Engineer: What is the target?

Analyst: A BadM/Rrf2 family transcriptional regulator from Thermodesulfobium, or possibly one domain of it.

Engineer: The target sequence is MFKLSTKTRYGLRALCQLAQVKKGYTIPAHQLAKDQEISLSYLEQVLNVLKHHGIVESFKGPGGGYKLNVDPKKIILKDVIEILEGPVLITDCSADPSKCHRAEDCLTRALWQKIGNQVNSFLGKITLNDLVKKNCKKLCK

Our starting design, an 84-residue minibinder, is GVDWDKFFDKFIKEFVEDNEEVKEFVKELKEIAKELKDKLSKKELVFLLIIINKKEKEEFKKEGKHKYLYYFYRLRFRLEELLQ

Predicted complex (target, then binder):
Amino acid sequence: MFKLSTKTRYGLRALCQLAQVKKGYTIPAHQLAKDQEISLSYLEQVLNVLKHHGIVESFKGPGGGYKLNVDPKKIILKDVIEILEGPVLITDCSADPSKCHRAEDCLTRALWQKIGNQVNSFLGKITLNDLVKKNCKKLCK
Amino acid sequence: GVDWDKFFDKFIKEFVEDNEEVKEFVKELKEIAKELKDKLSKKELVFLLIIINKKEKEEFKKEGKHKYLYYFYRLRFRLEELLQ
């Protein structure tokens, strides 16, 4: 079953909060950690991954913090998930064709591959802005 | 054949219209792609990806300036879709 890891949930919560900040302003990591009830150390690990992919930027020193580098309307949900989780797969068989040793296994693989493609297609149509507009509390727990 | 004008103009409009530096790089890449005579093969894709990777390395060397890397990530995805 497809399931978002803690890393991805924390990353999405942090991104949703950053998306609501006025342009030009940052949020210090300790404040973001406090607001989201996430350990500072873990939040900084997640933010560092997002920074490495150009989604967020960090600023050092007093008055520093984090902000988005990309307009929330242009941040694709599928991309965030794949950056934090790796590729979105429904089953091991869809990822490793060598596990299809029988005709029945190949039919089942084709079904799960089709379902996985539809999940990826749907996630590819959702932006971070869509999450913010639609109240991300349920997705960002 | 691939319509490179349509491909790159769509990407620019969707992702980088308001980012002049990235937009200029994408336009340069478009002109290079058009010299490939509208063929799409793994060789042509790899050539374009090499150019993107080189530009990404240049941006990564700038102090704390990773803000264009996501657009390159998205561009690679779109190019790779053309082979599927």
């Amino acid at each position: 079953m497809f399931k978002l890891s803690t890393k991805t949930r924390y990353g999405l919560r942090a991104l949703c909060q950053l998306a609501q900040v006025k342009k030009g302003y940052t949020i210090p990591a300790h404040q973001l950690a406090k607001d989201q009830e996430i350990s500072l150390s873990y939040l900084e690990q997640v933010l560092n991954v997002l920074k490495h992919h150009g989604i967020v930027e960090s600023f050092k020193g007093p008055g520093g913090g984090y902000k988005l580098n990309v307009d929330p309307k242009k941040i694709i949900l599928k991309d965030v998930i794949e950056i934090l989780e790796g590729p979105v797969l429904i089953t091991d068989c869809s990822a490793d064709p060598s596990k299809c040793h029988r005709a029945e296994d190949c039919l089942t693989r084709a079904l799960w591959q089709k379902i996985g493609n539809q999940v990826n297609s749907f996630l590819g149509k959702i932006t971070l802005n869509d999450l913010v507009k639609k109240n991300c509390k349920k997705l960002c727990k | 054949g691939v319509d490179w004008d349509k491909f790159f103009d769509k990407f620019i409009k969707e992702f980088v219209e308001d980012n002049e530096e990235v937009k200029e790089f994408v336009k340069e890449l478009k002109e290079i792609a058009k010299e490939l005579k509208d063929k799409l093969s793994k060789k042509e894709l790899v050539f374009l990806l090499i150019i993107i990777n080189k530009k990404e390395k240049e941006e990564f060397k700038k102090e704390g300036k990773h803000k264009y890397l996501y657009y390159f990530y998205r561009l690679r995805f779109r190019l790779e879709e053309l082979l599927q």

Where does it sit?

Analyst: On a patch combining the target's helical residues, including H53, K74 and D79, with loop residues such as I55, V70 and I76. The binder presents mainly helix 4, plus F15 in helix 1 and D18 in the following loop. All structures and outcomes here come from a prediction model, and real binding may differ.

Engineer: Is the binder variant with E20->P and E59->K an improvement or a regression?

Analyst: A predicted improvement. Neither position, in helices 2 and 3 respectively, holds a target contact before or after, so contacts don't explain it. Proline may suit the start of helix 2. This becomes the reference, the best design so far, which takes the next mutations.

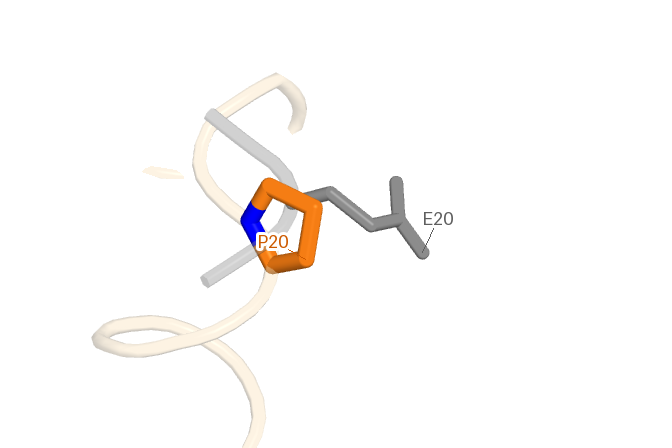
E20->P, with no target residue near enough to draw; close-ups show old side chains in gray, new ones in orange and target residues in blue. In every panel, a dashed line is a polar contact in that particular model; the description keeps to bonds found in a majority of the models.

Engineer: True or false: adding E28->K, I50->V and F77->S weakens binding.

Analyst: False, predicted binding is much stronger. Positions 28 and 50 make no lasting target contact. In helix 4, F77 lies against target K78, whereas serine only grazes K78 and D79. Binder E81 gains a salt bridge to K78, and binder Y73 now meets target H53. Removing the ring may free K78 to pair, though no mutation is tested alone. This is the new reference.

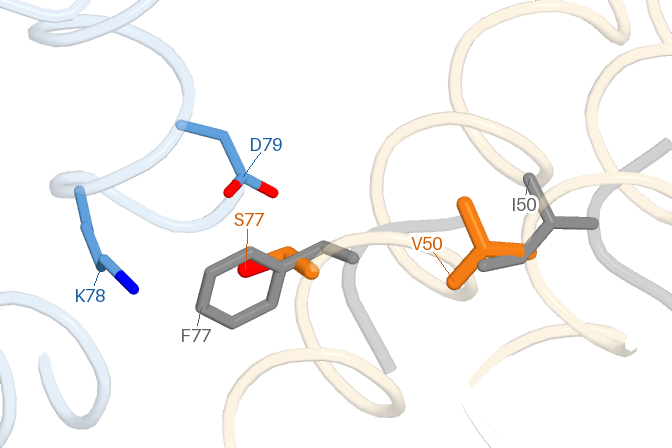
F77->S and I50->V, with target K78 and D79.

Engineer: Does the variant with F15->W and Y73->H bind less well than the reference?

Analyst: Yes, far less well in the prediction. Tryptophan still touches target K74 and I76 but lacks F15's backbone hydrogen bond to K74. Histidine hydrogen-bonds to target D79 and E82, yet loses the tyrosine's packing against H53 and I83. The salt bridges from binder D18 to target K74 and from E81 to K78 also go.

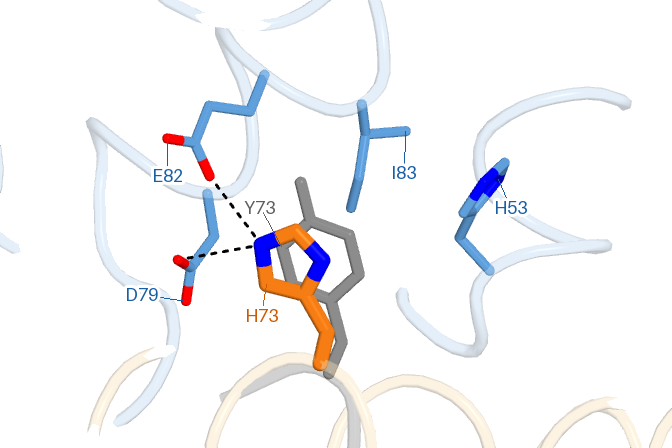
Y73->H, with target H53, D79, E82 and I83.

Engineer: Evaluate the effect of Y70->S with E81->D on affinity.

Analyst: Predicted affinity falls sharply, and the model finds no convincing placement. Binder Y70, in helix 4, nestles against target I55, V70, I75 and D79, hydrogen-bonding to D79 and the I76 backbone, while its own backbone pairs with that of H53. Serine probably cannot fill that space, and the shorter aspartate may struggle to reach K78.

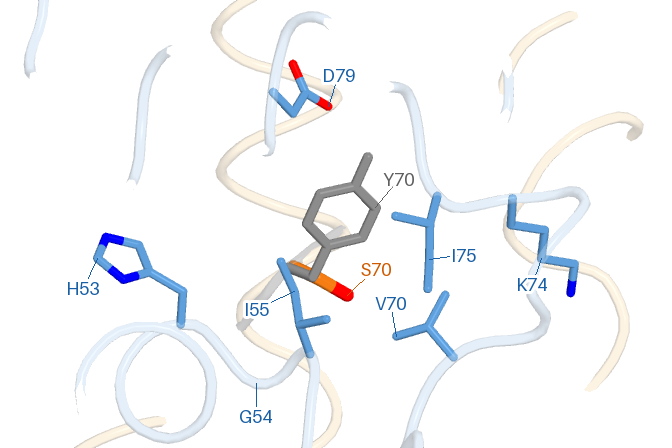
Y70->S overlaid on the reference pose, with target H53, I55, V70, I75 and D79.

Engineer: Up, down or flat for L69->T, Y73->N and R74->E?

Analyst: Far down in predicted binding, leaving the pose uncertain. In the reference, binder L69 just brushes target H52 and H53, while binder R74 rests on I76 and forms a salt bridge with D79. Glutamate would put like charges together, and asparagine lacks Y73's broad ring. Either could contribute.

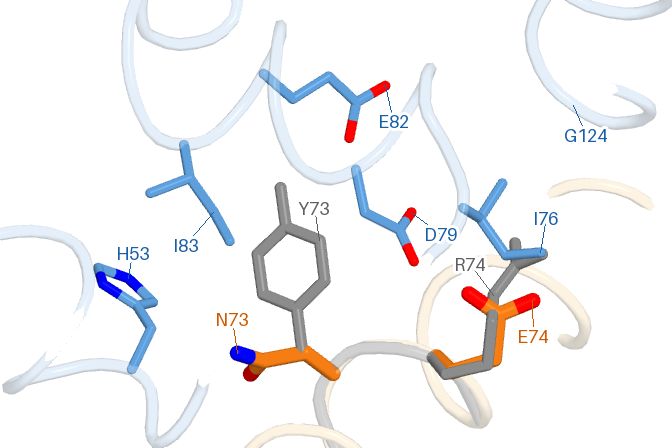
Y73->N and R74->E overlaid on the reference pose, with target H53, I76, D79, E82 and I83.

Engineer: Might Y70->M with Y73->Q make this a weaker binder?

Analyst: Yes, it is expected to be much weaker, with no reliable pose. Methionine is hydrophobic but lacks a hydroxyl, and glutamine is polar but lacks a ring. Each tyrosine presumably suits this partly greasy, partly acidic surface by offering both.

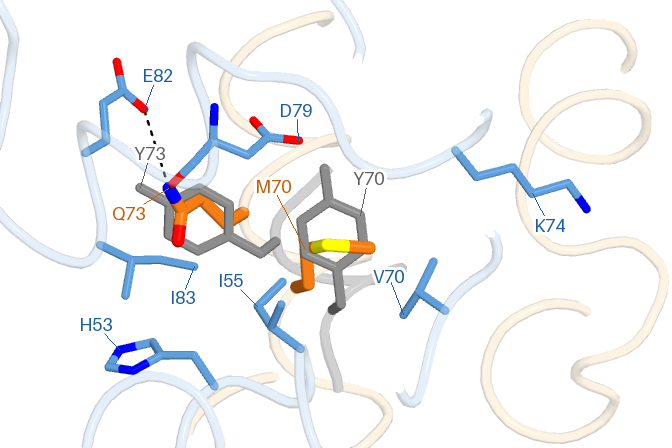
Y70->M and Y73->Q, with target H53, I55, V70, D79, E82 and I83.

Engineer: Do F15->D, L69->R and Y73->D together give an improvement or a regression?

Analyst: A large predicted regression, and the binder shifts. R69 gains hydrogen bonds to target H53 and the H52 backbone, but D15 hardly reaches K74, and D73 holds no contact, perhaps repelled by target D79 and E82. Binder E17 finds a hydrogen bond to the backbone of target D71, at the price of nearby like charge, while the D18 and E81 salt bridges vanish.

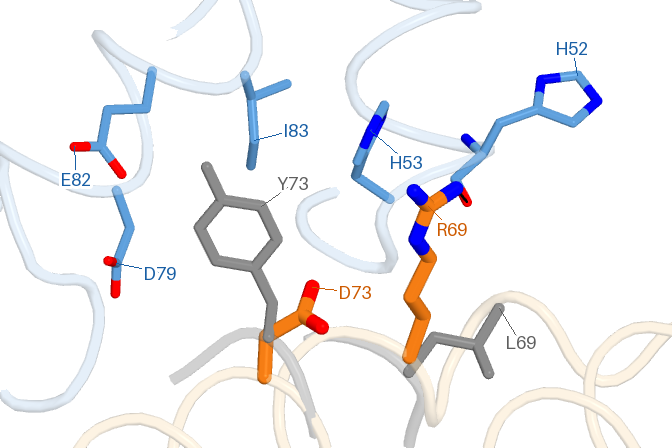
L69->R and Y73->D, with target H52, H53, D79, E82 and I83.

Engineer: True or false: F15->L with D18->E weakens binding.

Analyst: True, according to the model. Leucine still meets target K74 but loses the backbone hydrogen bond and the packing on I76. E18 keeps aspartate's charge without its salt bridge to K74, and E81's bridge goes too. Even conservative mutations seem able to disturb this fit.

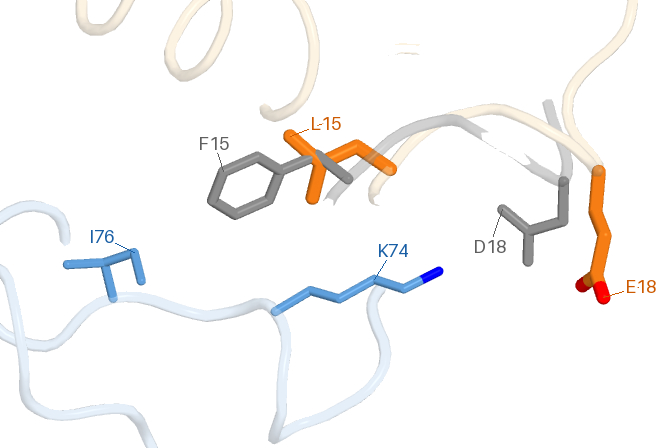
F15->L and D18->E, with target K74 and I76.

Engineer: Does the variant with F15->Y and Y73->V bind less well?

Analyst: Yes, predicted binding declines. Y15 retains only packing on target K74, and V73 only packing on D79, probably being too short to span H53, E82 and I83. Binder K67 gains a backbone hydrogen bond to target N69, but the D18 and E81 bridges are lost.

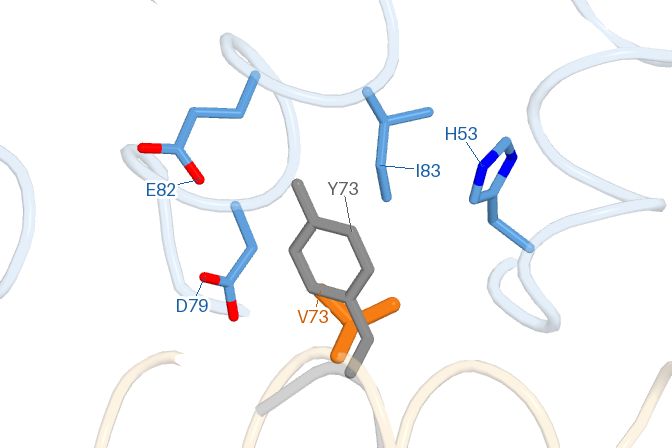
Y73->V, with target H53, D79, E82 and I83.

Engineer: How do P20->E and L69->I affect affinity?

Analyst: Computed affinity decreases. Isoleucine sits more firmly on target H53 than leucine does, and position 20 stays out of contact, so the interface offers no clear cause. Undoing the proline, or putting a beta-branched residue in helix 4, may cost the fold something.

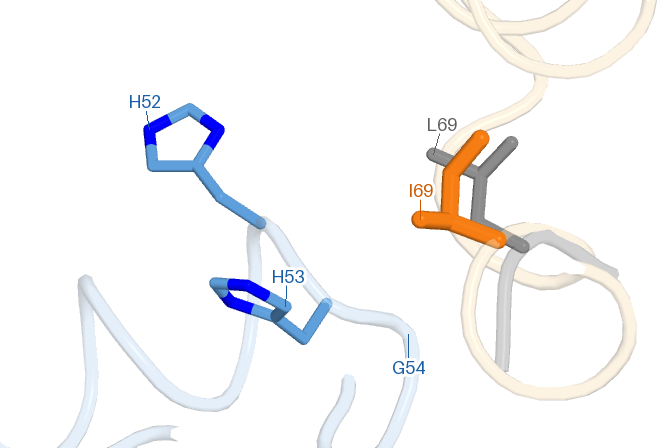
L69->I, with target H52, H53 and G54.

Engineer: Up, down or flat for K67->E, L69->A and Q84->K?

Analyst: Down, as modelled. In helix 4, position 67 trades packing on target N69 for a backbone hydrogen bond, and A69 settles against H53. The binder's last residue, previously free of contacts, now brings a positive charge near target K78, which may outweigh those new contacts.

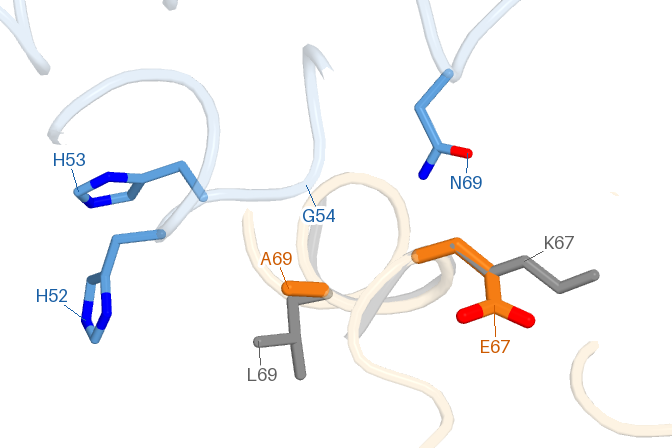
K67->E and L69->A, with target H52, H53, G54 and N69.

Engineer: Would E14->R, D18->E and R74->E make a weaker binder?

Analyst: Yes, far weaker by prediction. R14, in helix 1, gains a hydrogen bond to the backbone of target K73, and this time E18 keeps the bridge to target K74. But binder E74 loses arginine's packing and faces D79 with like charge, the likeliest problem.

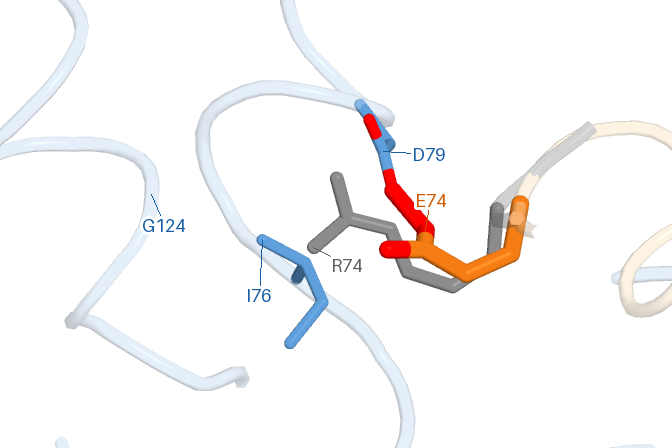
R74->E, with target I76, D79 and G124.

Engineer: Is Y70->F with R74->Y an improvement or a regression?

Analyst: A steep predicted regression, without a trustworthy pose. Both new residues are aromatic, but phenylalanine lacks Y70's hydroxyl and tyrosine lacks R74's charge. That suggests packing cannot replace polar pairing with target D79, though the mutations' effects cannot be separated.

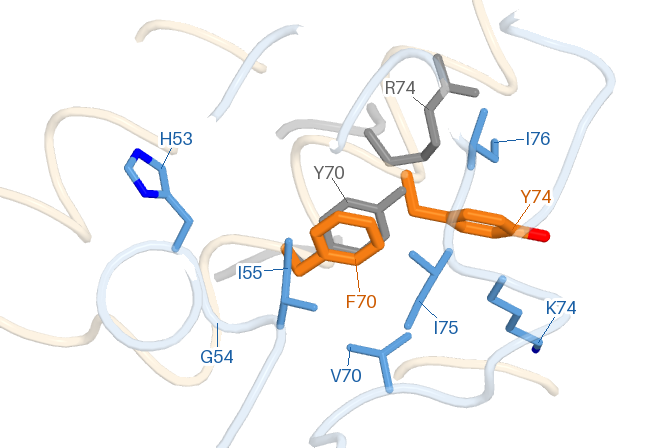
Y70->F and R74->Y, with target H53, I55, V70, I75 and I76.

Engineer: True or false: N19->K with L48->K weakens binding.

Analyst: False, the model expects stronger binding. Position 19, in a loop, and position 48, in helix 3, have no persistent target contact in either form, so any benefit is probably indirect, through fold or overall charge. This becomes the reference.

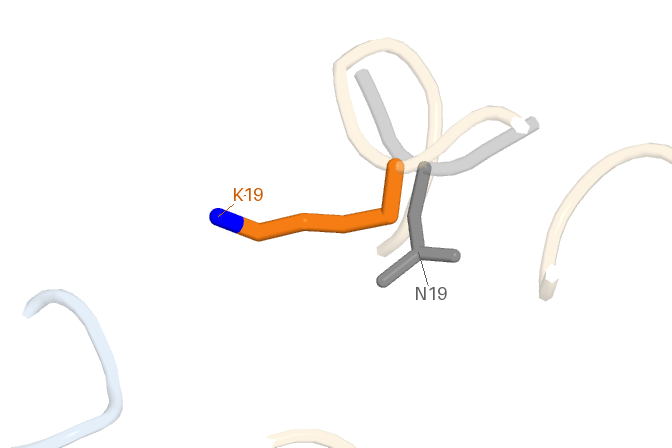
N19->K, with no target residue near enough to draw.

Engineer: Does the variant with F15->Y and K54->E bind less well than this reference?

Analyst: Yes, much less well in the model. Position 54, in helix 3, stays clear of the target. Y15 again gives up I76 and the backbone hydrogen bond to K74, while D18 loses its bridge and Y73 slips off H53.

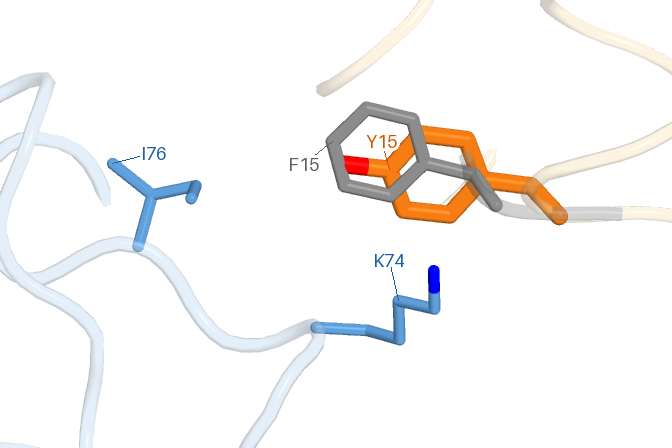
F15->Y, with target K74 and I76.

Engineer: Evaluate F15->Y together with K27->E and F47->Y.

Analyst: Expected affinity drops heavily. Positions 27 and 47, in helices 2 and 3, form no stable target contact. The same losses recur at binder positions 15 and 18, suggesting the added hydroxyl fits poorly here, although F15->Y never appears alone.

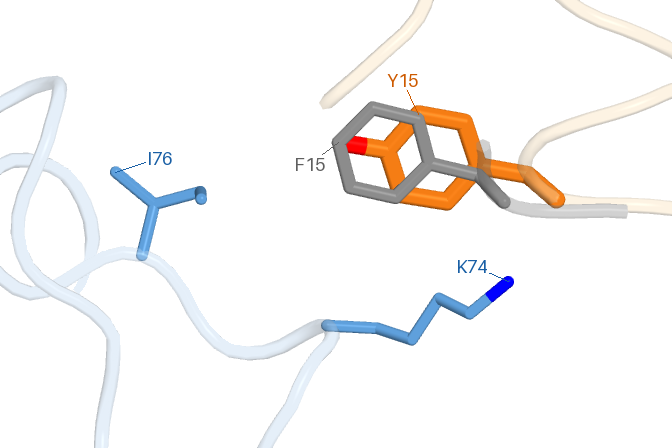
F15->Y, with target K74 and I76.

Engineer: Which design is best overall?

Analyst: The one carrying N19->K, E20->P, E28->K, L48->K, I50->V, E59->K and F77->S. Its predicted binding is far better than the start's, and its interface is confidently modelled. Its sequence is GVDWDKFFDKFIKEFVEDKPEVKEFVKKLKEIAKELKDKLSKKELVFKLVIINKKEKEKFKKEGKHKYLYYFYRLRSRLEELLQ

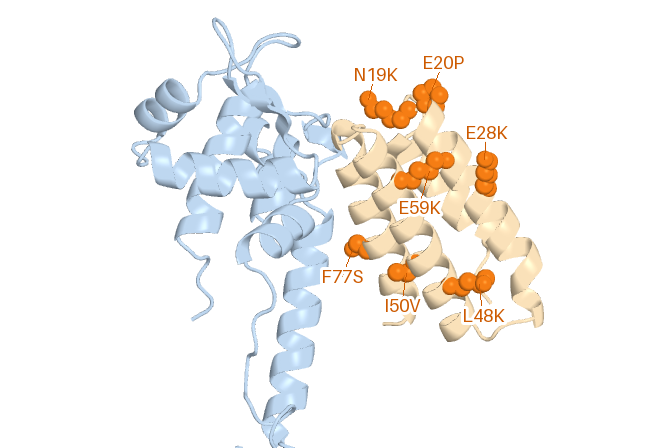
The final complex, with the target in pale blue, the binder in pale orange and side chains that differ from the start as orange spheres.

Engineer: So what does this target want from a binder?

Analyst: The predictions favor tyrosine at binder position 70, packing among target I55, V70 and I75 and hydrogen-bonding to D79, with Y71 beside V70. They favor another tyrosine at 73, spanning H53, E82 and I83, and arginine at 74 to pair with D79. Phenylalanine at 15 covers target K74 and I76, while acidic D18 and E81 meet K74 and K78, with a small residue at 77 perhaps leaving room.

They disfavor replacing F15 or the tyrosines at 70 and 73, even with other rings, placing acids near D79 and E82, and possibly adding lysine near K78. Extra contacts from position 69 accompany no predicted gain. The favored variants keep the main contact residues and mostly change positions away from the interface, often to lysine.